A tyrosine on one of the target's helices marks this site: in the starting model, side chains from a helix and a loop of the binder gather around its ring. The target is a TIGR02391 family protein from Actinomycetes, possibly a single domain of it, and the binder is a 63-residue minibinder. Nothing here was made or assayed; all structures and binding effects are computed.

Target sequence: MGAARRLWLSEHYREAVASAAEALVTHVQARTGRRDLPATSLWQQVFSASDPKEGQARLRWPGDPQDQAVRSMNDGLRQFAPGAQMTIRNTSAHGTDGMTAQDALERLAALSLLARWGDA

Starting binder: MSPLEQAREDLEEVLRDYRENGTKYVSESTANQATVLLIMVRGFLDPDGIPLLTPETARARRQ

Predicted complex (target, then binder):
Amino acid sequence: MGAARRLWLSEHYREAVASAAEALVTHVQARTGRRDLPATSLWQQVFSASDPKEGQARLRWPGDPQDQAVRSMNDGLRQFAPGAQMTIRNTSAHGTDGMTAQDALERLAALSLLARWGDA
Amino acid sequence: MSPLEQAREDLEEVLRDYRENGTKYVSESTANQATVLLIMVRGFLDPDGIPLLTPETARARRQ
């Protein structure tokens, strides 16, 4: 019984993450008008470091763009949002050569991003 | 409840389980995905929100 429950919960949580990703992509597609872009490409465009060109849009963390915390959040989202989207689709990737969850969490934590979201 | 509010609740549940039980039910990969997604979801639900930057607003922000 324990193994079957563990598998069921693991699948349930993976499905919940996939549904949340879909809701996010739909939201951003509506905000940007870029329903033509698949999810990973959407994240690459909206978080690109370059200024938006004609027909493009960007999402930027609120605050002063010269603030280190704001810059770090923008850089983190640019690197990790496409990667998170790709790994959601590749559910059983044997390769661990890409960025690990631990490495991503350490970089975000070092930039104090999660603490600032939870506190004023 | 909006789709983003539902996503926030679901992602928080995933990460709560990961915090409480480690990798028993939530893999490290799933936890990383949930963390990145939750950051974005909370940003969009914030009243001050994540701004959308177009060529026009990008020029205005530089000034």
């Amino acid at each position: 019984m324990g193994a079957a429950r563990r598998l069921w919960l693991s699948e349930h949580y993976r499905e919940a993450v996939a549904s949340a990703a879909e809701a996010l992509v739909t939201h951003v597609q509506a905000r940007t008008g870029r329903r033509d872009l698949p999810a990973t490409s959407l994240w690459q465009q909206v978080f690109s470091a370059s200024d938006p060109k004609e027909g493009q849009a960007r999402l930027r963390w609120p605050g002063d763009p010269q603030d280190q915390a704001v810059r770090s959040m923008n850089d983190g989202l640019r690197q990790f949002a496409p990667g998170a989207q790709m790994t959601i689709r590749n559910t059983s990737a044997h390769g661990t050569d890409g960025m690990t969850a631990q490495d991503a969490l350490e970089r975000l934590a070092a930039l104090s991003l999660l603490a600032r979201w939870g506190d004023a | 409840m909006s789709p983003l509010e539902q996503a926030r609740e679901d992602l928080e549940e995933v990460l709560r389980d990961y915090r409480e039980n480690g990798t028993k039910y939530v893999s490290e990969s799933t936890a990383n995905q949930a963390t990145v997604l939750l950051i974005m979801v909370r940003g969009f639900l914030d009243p001050d929100g994540i701004p959308l930057l177009t060529p026009e607003t990008a020029r205005a922000r530089r000034q």

Each mutant carries one replacement in the binder and is compared with the parent sequence, meaning the best design so far.

## Mutant 1

What does methionine 40 to glutamine do in the second helix?

Result: Predicted affinity falls. Met40 fills a pocket formed by the target's Leu24, Trp43, Phe47, Leu77 and Ala81, whereas glutamine keeps only Leu24. A polar amide probably suits this oily cavity poorly.

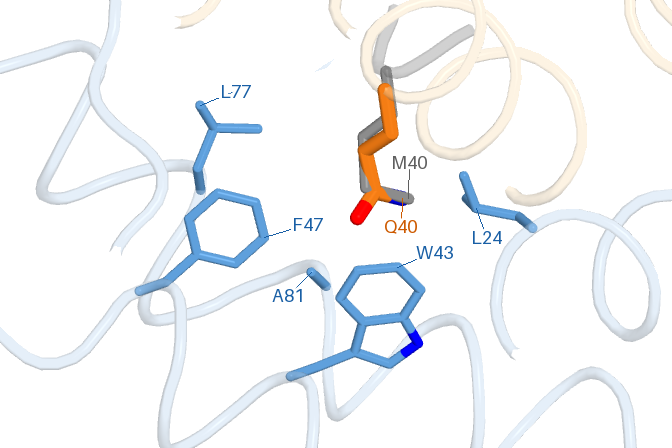
Methionine 40 (gray) to glutamine (orange), with target Leu24, Trp43, Phe47, Leu77 and Ala81 (blue). The close-ups each come from a single predicted structure, whose polar contacts are dashed; only those that persist from model to model count as bonds in the text.

## Mutant 2

How does valine 14 to lysine fare in the first helix?

Result: It is a far poorer predicted binder. Valine lies against target Tyr13 and Val17; lysine trades Val17 for His12. The binder's Glu13, Asp17 and Tyr25 also stop packing on Tyr13, suggesting that the long, charged chain unsettles the cluster.

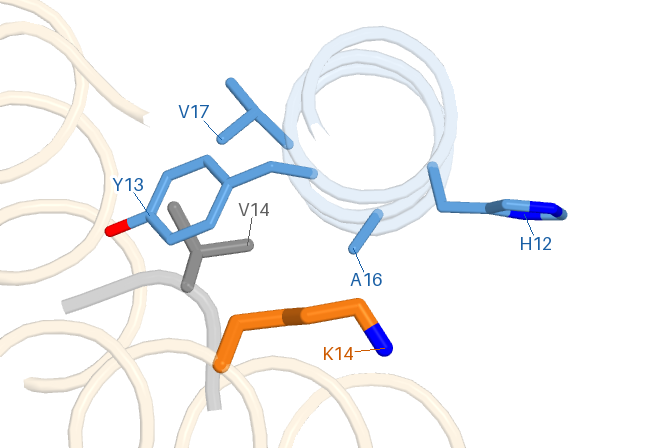
Valine 14 to lysine, with target His12, Tyr13, Ala16 and Val17.

## Mutant 3

What follows from arginine 62 to phenylalanine, in the third helix?

Result: The replacement is predicted to improve binding. Arginine's salt bridge to target Asp51 disappears, and the ring only grazes that residue, while binder Leu52 moves from target Ala57 to Leu59. These contacts do not readily explain the gain. Phe62 joins the parent sequence.

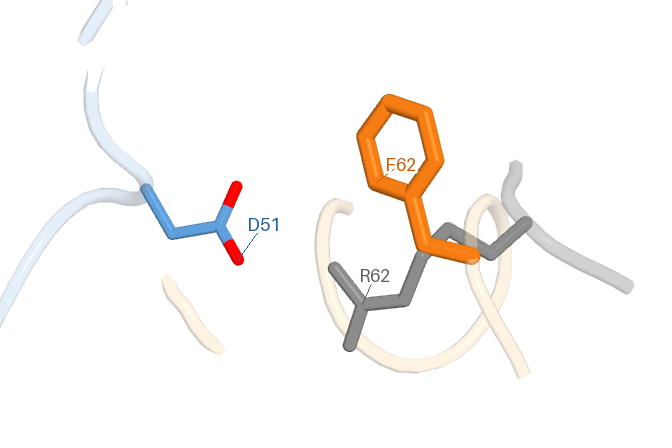
Arginine 62 to phenylalanine, with target Asp51.

## Mutant 4

What about valine 26 to methionine, in the loop after the first helix?

Result: Predicted affinity drops. Both side chains rest on target Tyr13, but binder Glu13, Val14 and Val36 lose their respective contacts with target Tyr13, Val17 and Ala84. The longer chain may displace its neighbors.

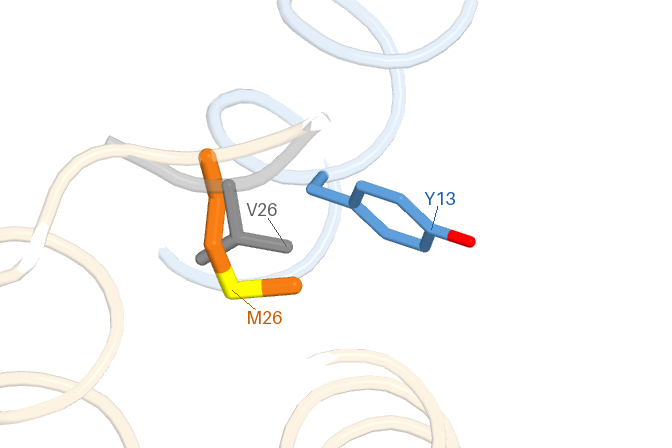
Valine 26 to methionine, with target Tyr13.

## Mutant 5

Does aspartate 17 to glutamate matter in the first helix?

Result: Predicted binding is about the same. Either acid packs against target Tyr13 and hydrogen-bonds to it, so the extra length seems tolerated. New contacts elsewhere with target Trp117 bring no clear benefit, and Asp17 stays.

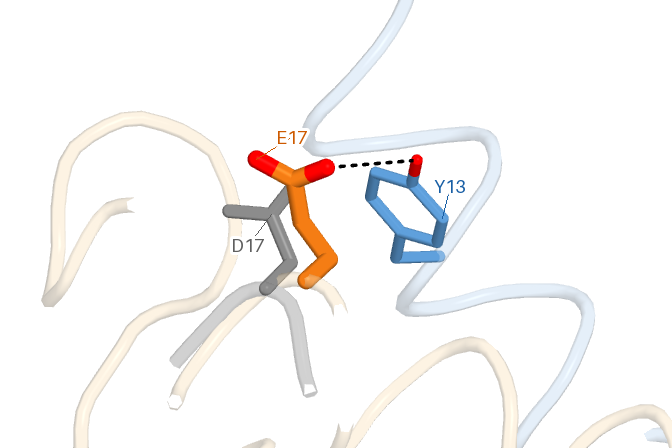
Aspartate 17 to glutamate, with target Tyr13.

## Mutant 6

What happens with methionine 40 to arginine?

Result: This is predicted to impair binding severely. The mutant cannot be placed reliably on the target, so its contacts are unknown. Burying a charge where methionine met target Leu24, Trp43 and Phe47 would probably be costly.

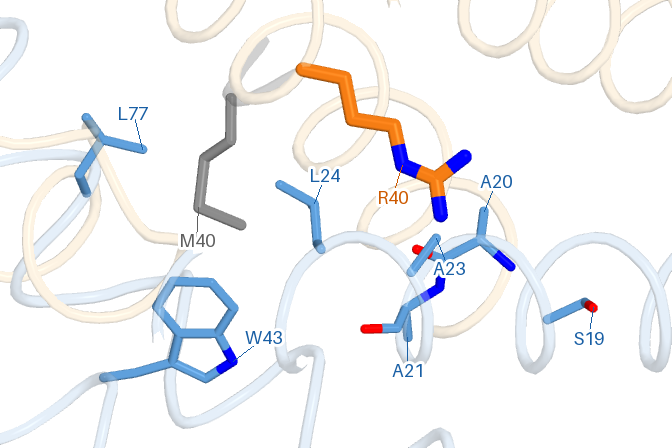
Methionine 40 to arginine, overlaid on the parent's pose, with target residues including Leu24, Trp43 and Leu77.

## Mutant 7

How does the binder's short strand respond to leucine 52 to methionine?

Result: The mutant is a poorer predicted binder. Methionine keeps leucine's contacts with target Arg31 and Leu59 and adds Thr32 and Ala57. The wider reach does not help, for reasons the contacts leave unclear.

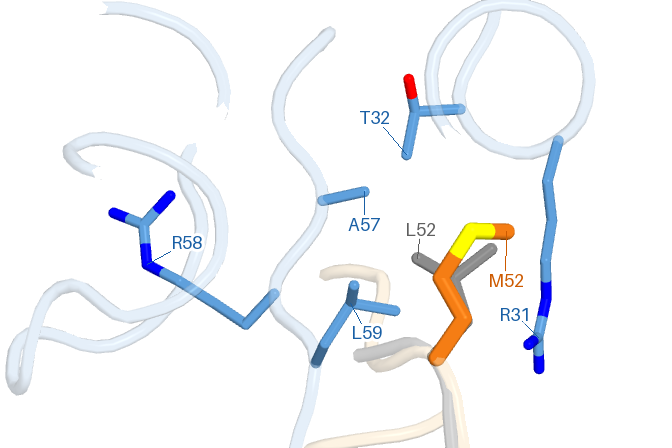
Leucine 52 to methionine, with target Arg31, Thr32, Ala57, Arg58 and Leu59.

## Mutant 8

What is the effect of valine 14 to phenylalanine?

Result: Predicted affinity falls sharply. The ring still meets target Tyr13 and Val17, but binder Glu13 loses Tyr13, and Val36 loses target Ala84. Taken with lysine, this suggests that the position has little room for a larger side chain, charged or not.

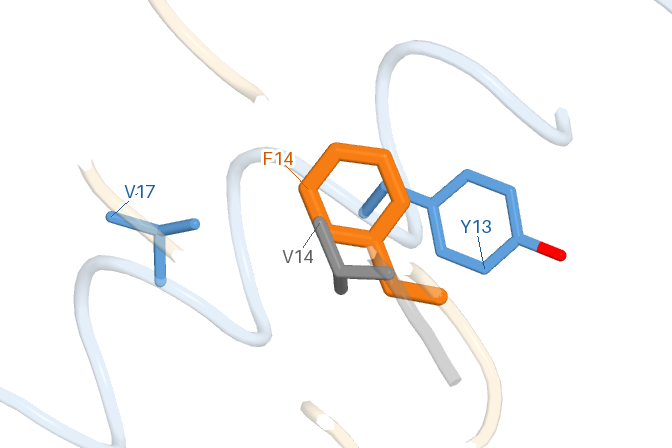
Valine 14 to phenylalanine, with target Tyr13 and Val17.

## Mutant 9

Where does alanine 34 to methionine, in the second helix, lead?

Result: It is predicted to impair binding greatly. Alanine only brushes target Val17, while methionine presses on both Val17 and Tyr13. The binder shifts, and its Leu11 and Val14 come off Val17, as though the newcomer takes their space.

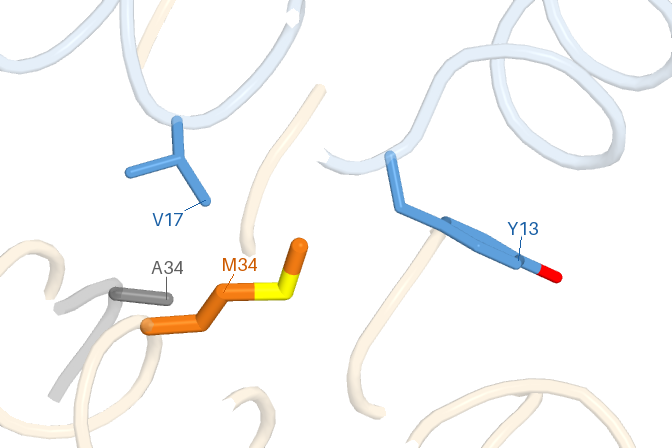
Alanine 34 to methionine, with target Tyr13 and Val17.

## Mutant 10

What does threonine 54 to valine do just before the third helix?

Result: Predicted affinity falls steeply. Threonine scarcely meets target Pro52, and valine has no lasting target contact. The binder shifts, and its Pro55 leaves Pro52. The two side chains are similar in shape, so the hydroxyl may matter, perhaps by capping the helix.

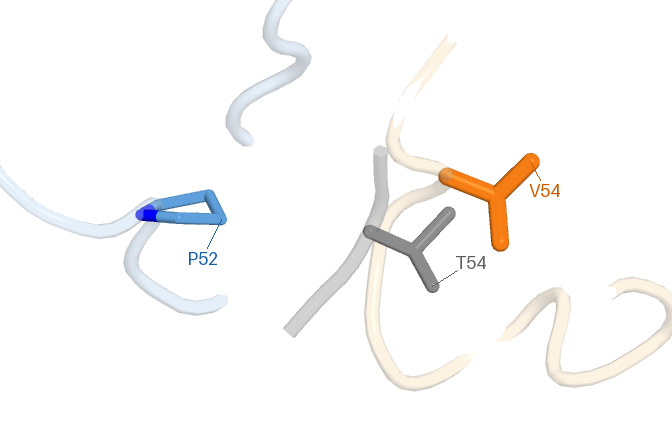
Threonine 54 to valine, with target Pro52.

## Mutant 11

How does phenylalanine 44 to tyrosine fare in the second helix?

Result: It gives a much poorer predicted binder. Phenylalanine nestles among target Leu24, His27, Val28, Arg31 and Leu59, but tyrosine retains only His27. The added hydroxyl probably finds neither room nor a partner in this largely nonpolar recess.

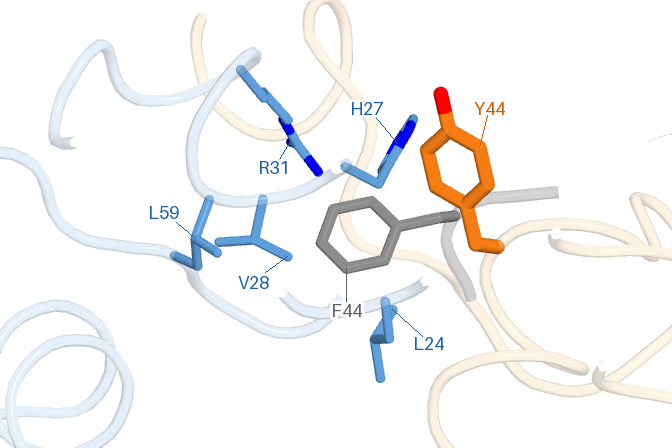
Phenylalanine 44 to tyrosine, with target Leu24, His27, Val28, Arg31 and Leu59.

## Mutant 12

What comes of valine 26 to leucine?

Result: Predicted affinity drops markedly. Leucine keeps valine's contact with target Tyr13, yet binder Glu13 again loses that ring and Val36 again loses target Ala84. Both replacements here are longer than valine, which points to a preference for a compact side chain.

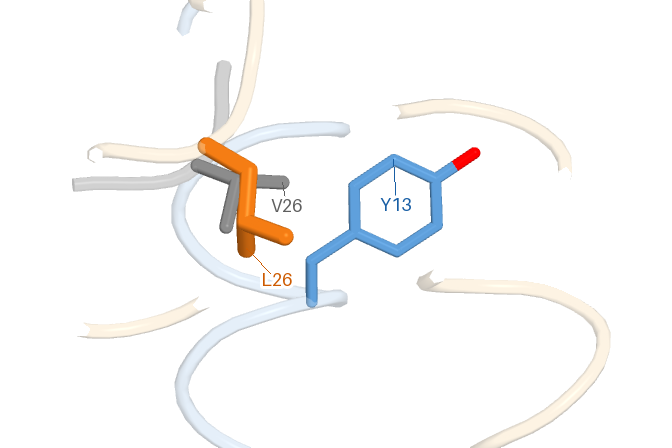
Valine 26 to leucine, with target Tyr13.

## Mutant 13

What does methionine 40 to phenylalanine change?

Result: The replacement is predicted to impair binding heavily. The ring touches target Leu24, Leu77 and Ala81 but misses Trp43 and Phe47, and binder Pro51 loses its backbone hydrogen bond to target Arg60. The pocket seems to need methionine's slender, flexible shape as well as its nonpolar character.

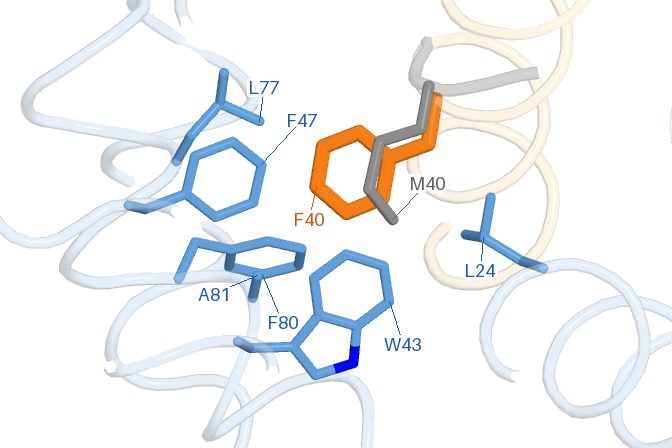
Methionine 40 to phenylalanine, with target Leu24, Trp43, Phe47, Leu77, Phe80 and Ala81.

## Mutant 14

Does glutamate 12 to aspartate make a difference in the first helix?

Result: The mutant is a far poorer predicted binder, with no dependable placement on the target. Glu12 has no persistent target contact, so the interface offers no explanation. Aspartate favors helices less than glutamate and might weaken the binder's fold.

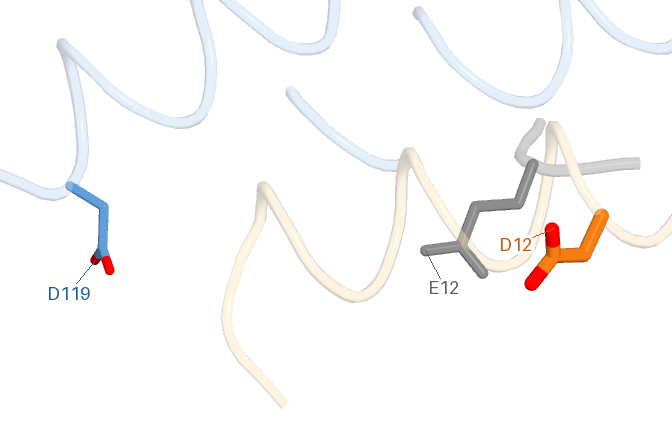
Glutamate 12 to aspartate, with target Asp119.

## Mutant 15

What about alanine 34 to tryptophan?

Result: Predicted affinity falls a long way. Tryptophan spreads over target Tyr13, Arg14 and Val17, where alanine only skimmed Val17. Binder Asp17 loses its hydrogen bond to Tyr13, and Val14 loses Val17. As with methionine, bulk appears to crowd out existing contacts.

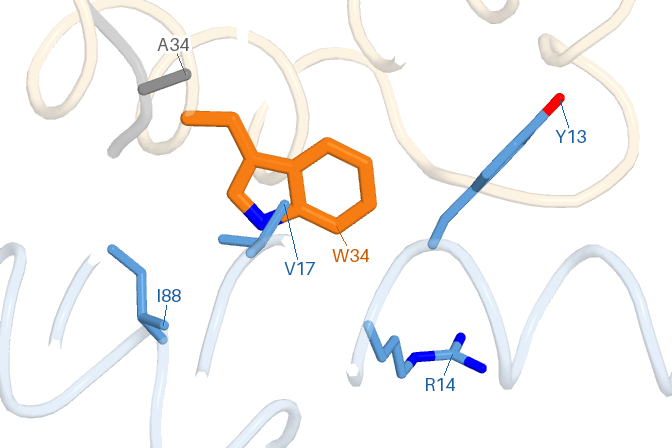
Alanine 34 to tryptophan, with target Tyr13, Arg14, Val17 and Ile88.

## Mutant 16

How does the strand respond to proline 51 to glutamine?

Result: Predicted affinity rises. Glutamine keeps the backbone hydrogen bond with target Arg60 but gives up proline's packing on Pro62. Binder Leu4 gains target Ala23 and Leu37 gains Val17 and Ile88, while binder Phe44 and Ile50 let go of target Arg31. A less constrained strand may let the helices settle better. Gln51 is carried forward alongside Phe62.

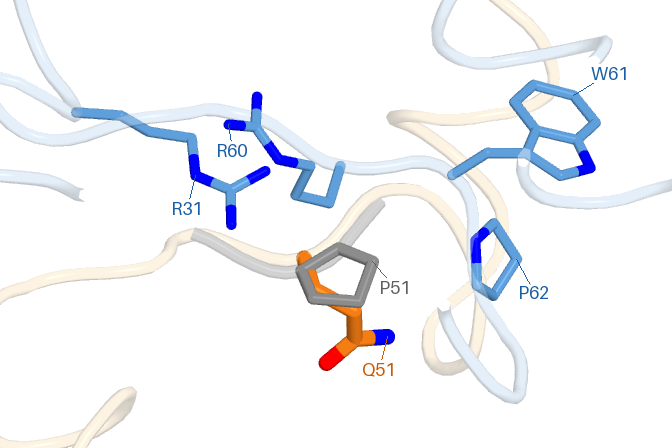
Proline 51 to glutamine, with target Arg31, Arg60, Trp61 and Pro62.

## Mutant 17

What follows from glutamate 13 to valine, in the first helix?

Result: Predicted affinity hardly moves. Glutamate lies against target Tyr13, which valine only just reaches, and binder Ile50 regains its backbone hydrogen bond to target Arg31. The glutamate's contact seems dispensable on its own. The parent sequence is unchanged.

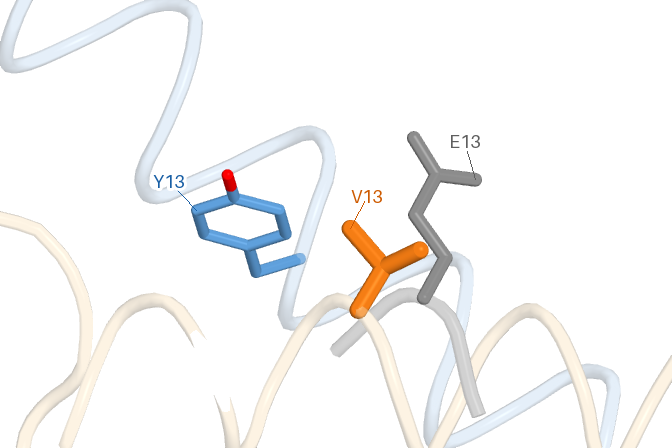
Glutamate 13 to valine, with target Tyr13.

## Mutant 18

How does leucine 52 to phenylalanine fare?

Result: It is predicted to impair binding. In this parent, leucine sits on target Ala57; the ring instead meets Arg31, Thr32 and Leu59. As with methionine, reaching Thr32 accompanies a poorer outcome, though the contacts do not show why.

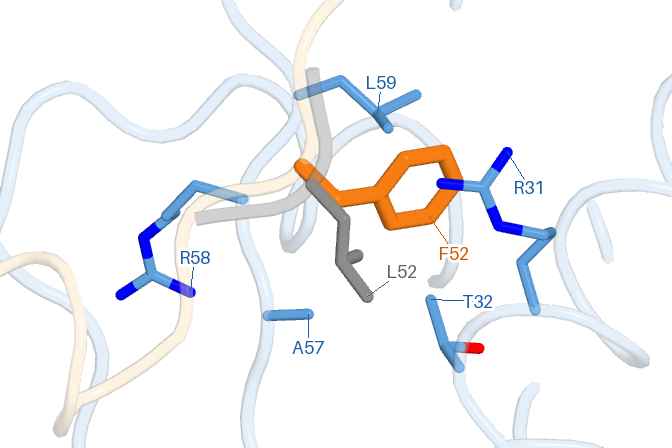
Leucine 52 to phenylalanine, with target Arg31, Thr32, Ala57, Arg58 and Leu59.

## Mutant 19

What is the effect of phenylalanine 44 to leucine?

Result: Predicted binding is essentially unchanged. Phenylalanine packs against target Leu24, His27, Val28 and Leu59, while leucine makes only glancing contact with the recess. Being somewhat underfilled apparently costs less here than accommodating tyrosine's hydroxyl. Phe44 stays.

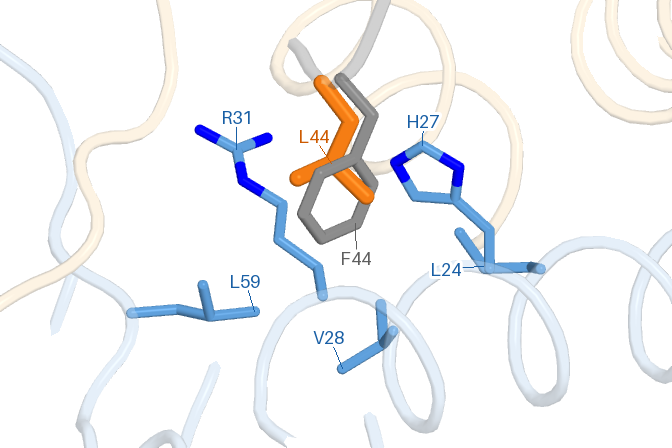
Phenylalanine 44 to leucine, with target Leu24, His27, Val28, Arg31 and Leu59.

## What does this target want from a binder?

The best design is mutant 16, combining arginine 62 to phenylalanine with proline 51 to glutamine. It is a far better predicted binder than the starting design, and its interface is modelled with confidence.

Final binder: MSPLEQAREDLEEVLRDYRENGTKYVSESTANQATVLLIMVRGFLDPDGIQLLTPETARARFQ

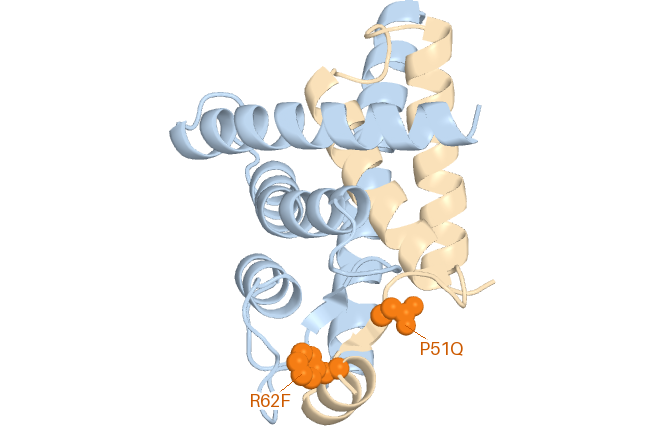
The final complex, with the target pale blue, the binder pale orange and the changed side chains as orange spheres.

The predictions favor a nonpolar core along the binder's second helix. Position 40 does best with methionine, in the target pocket lined by Leu24, Trp43 and Phe47; polar, charged and aromatic alternatives all do worse. Position 44 accepts phenylalanine or leucine, but not tyrosine. Binder Leu4, Leu11, Val36 and Leu37 extend this surface in the model, though they were never varied.

Around target Tyr13 and Val17, the predictions favor compact side chains: valine at binder positions 14 and 26, and alanine at 34. Either acid at binder position 17 supplies the hydrogen bond to the tyrosine.

Toward the other end, they favor a binder strand paired with the backbone of target Arg58 and Arg60, with glutamine at 51 and leucine at 52, followed by phenylalanine at 62. They also favor keeping binder Glu12 and Thr54, although neither makes much contact. The main things to avoid are polar groups in the nonpolar pockets and extra bulk near the target's tyrosine, even when that bulk adds contacts.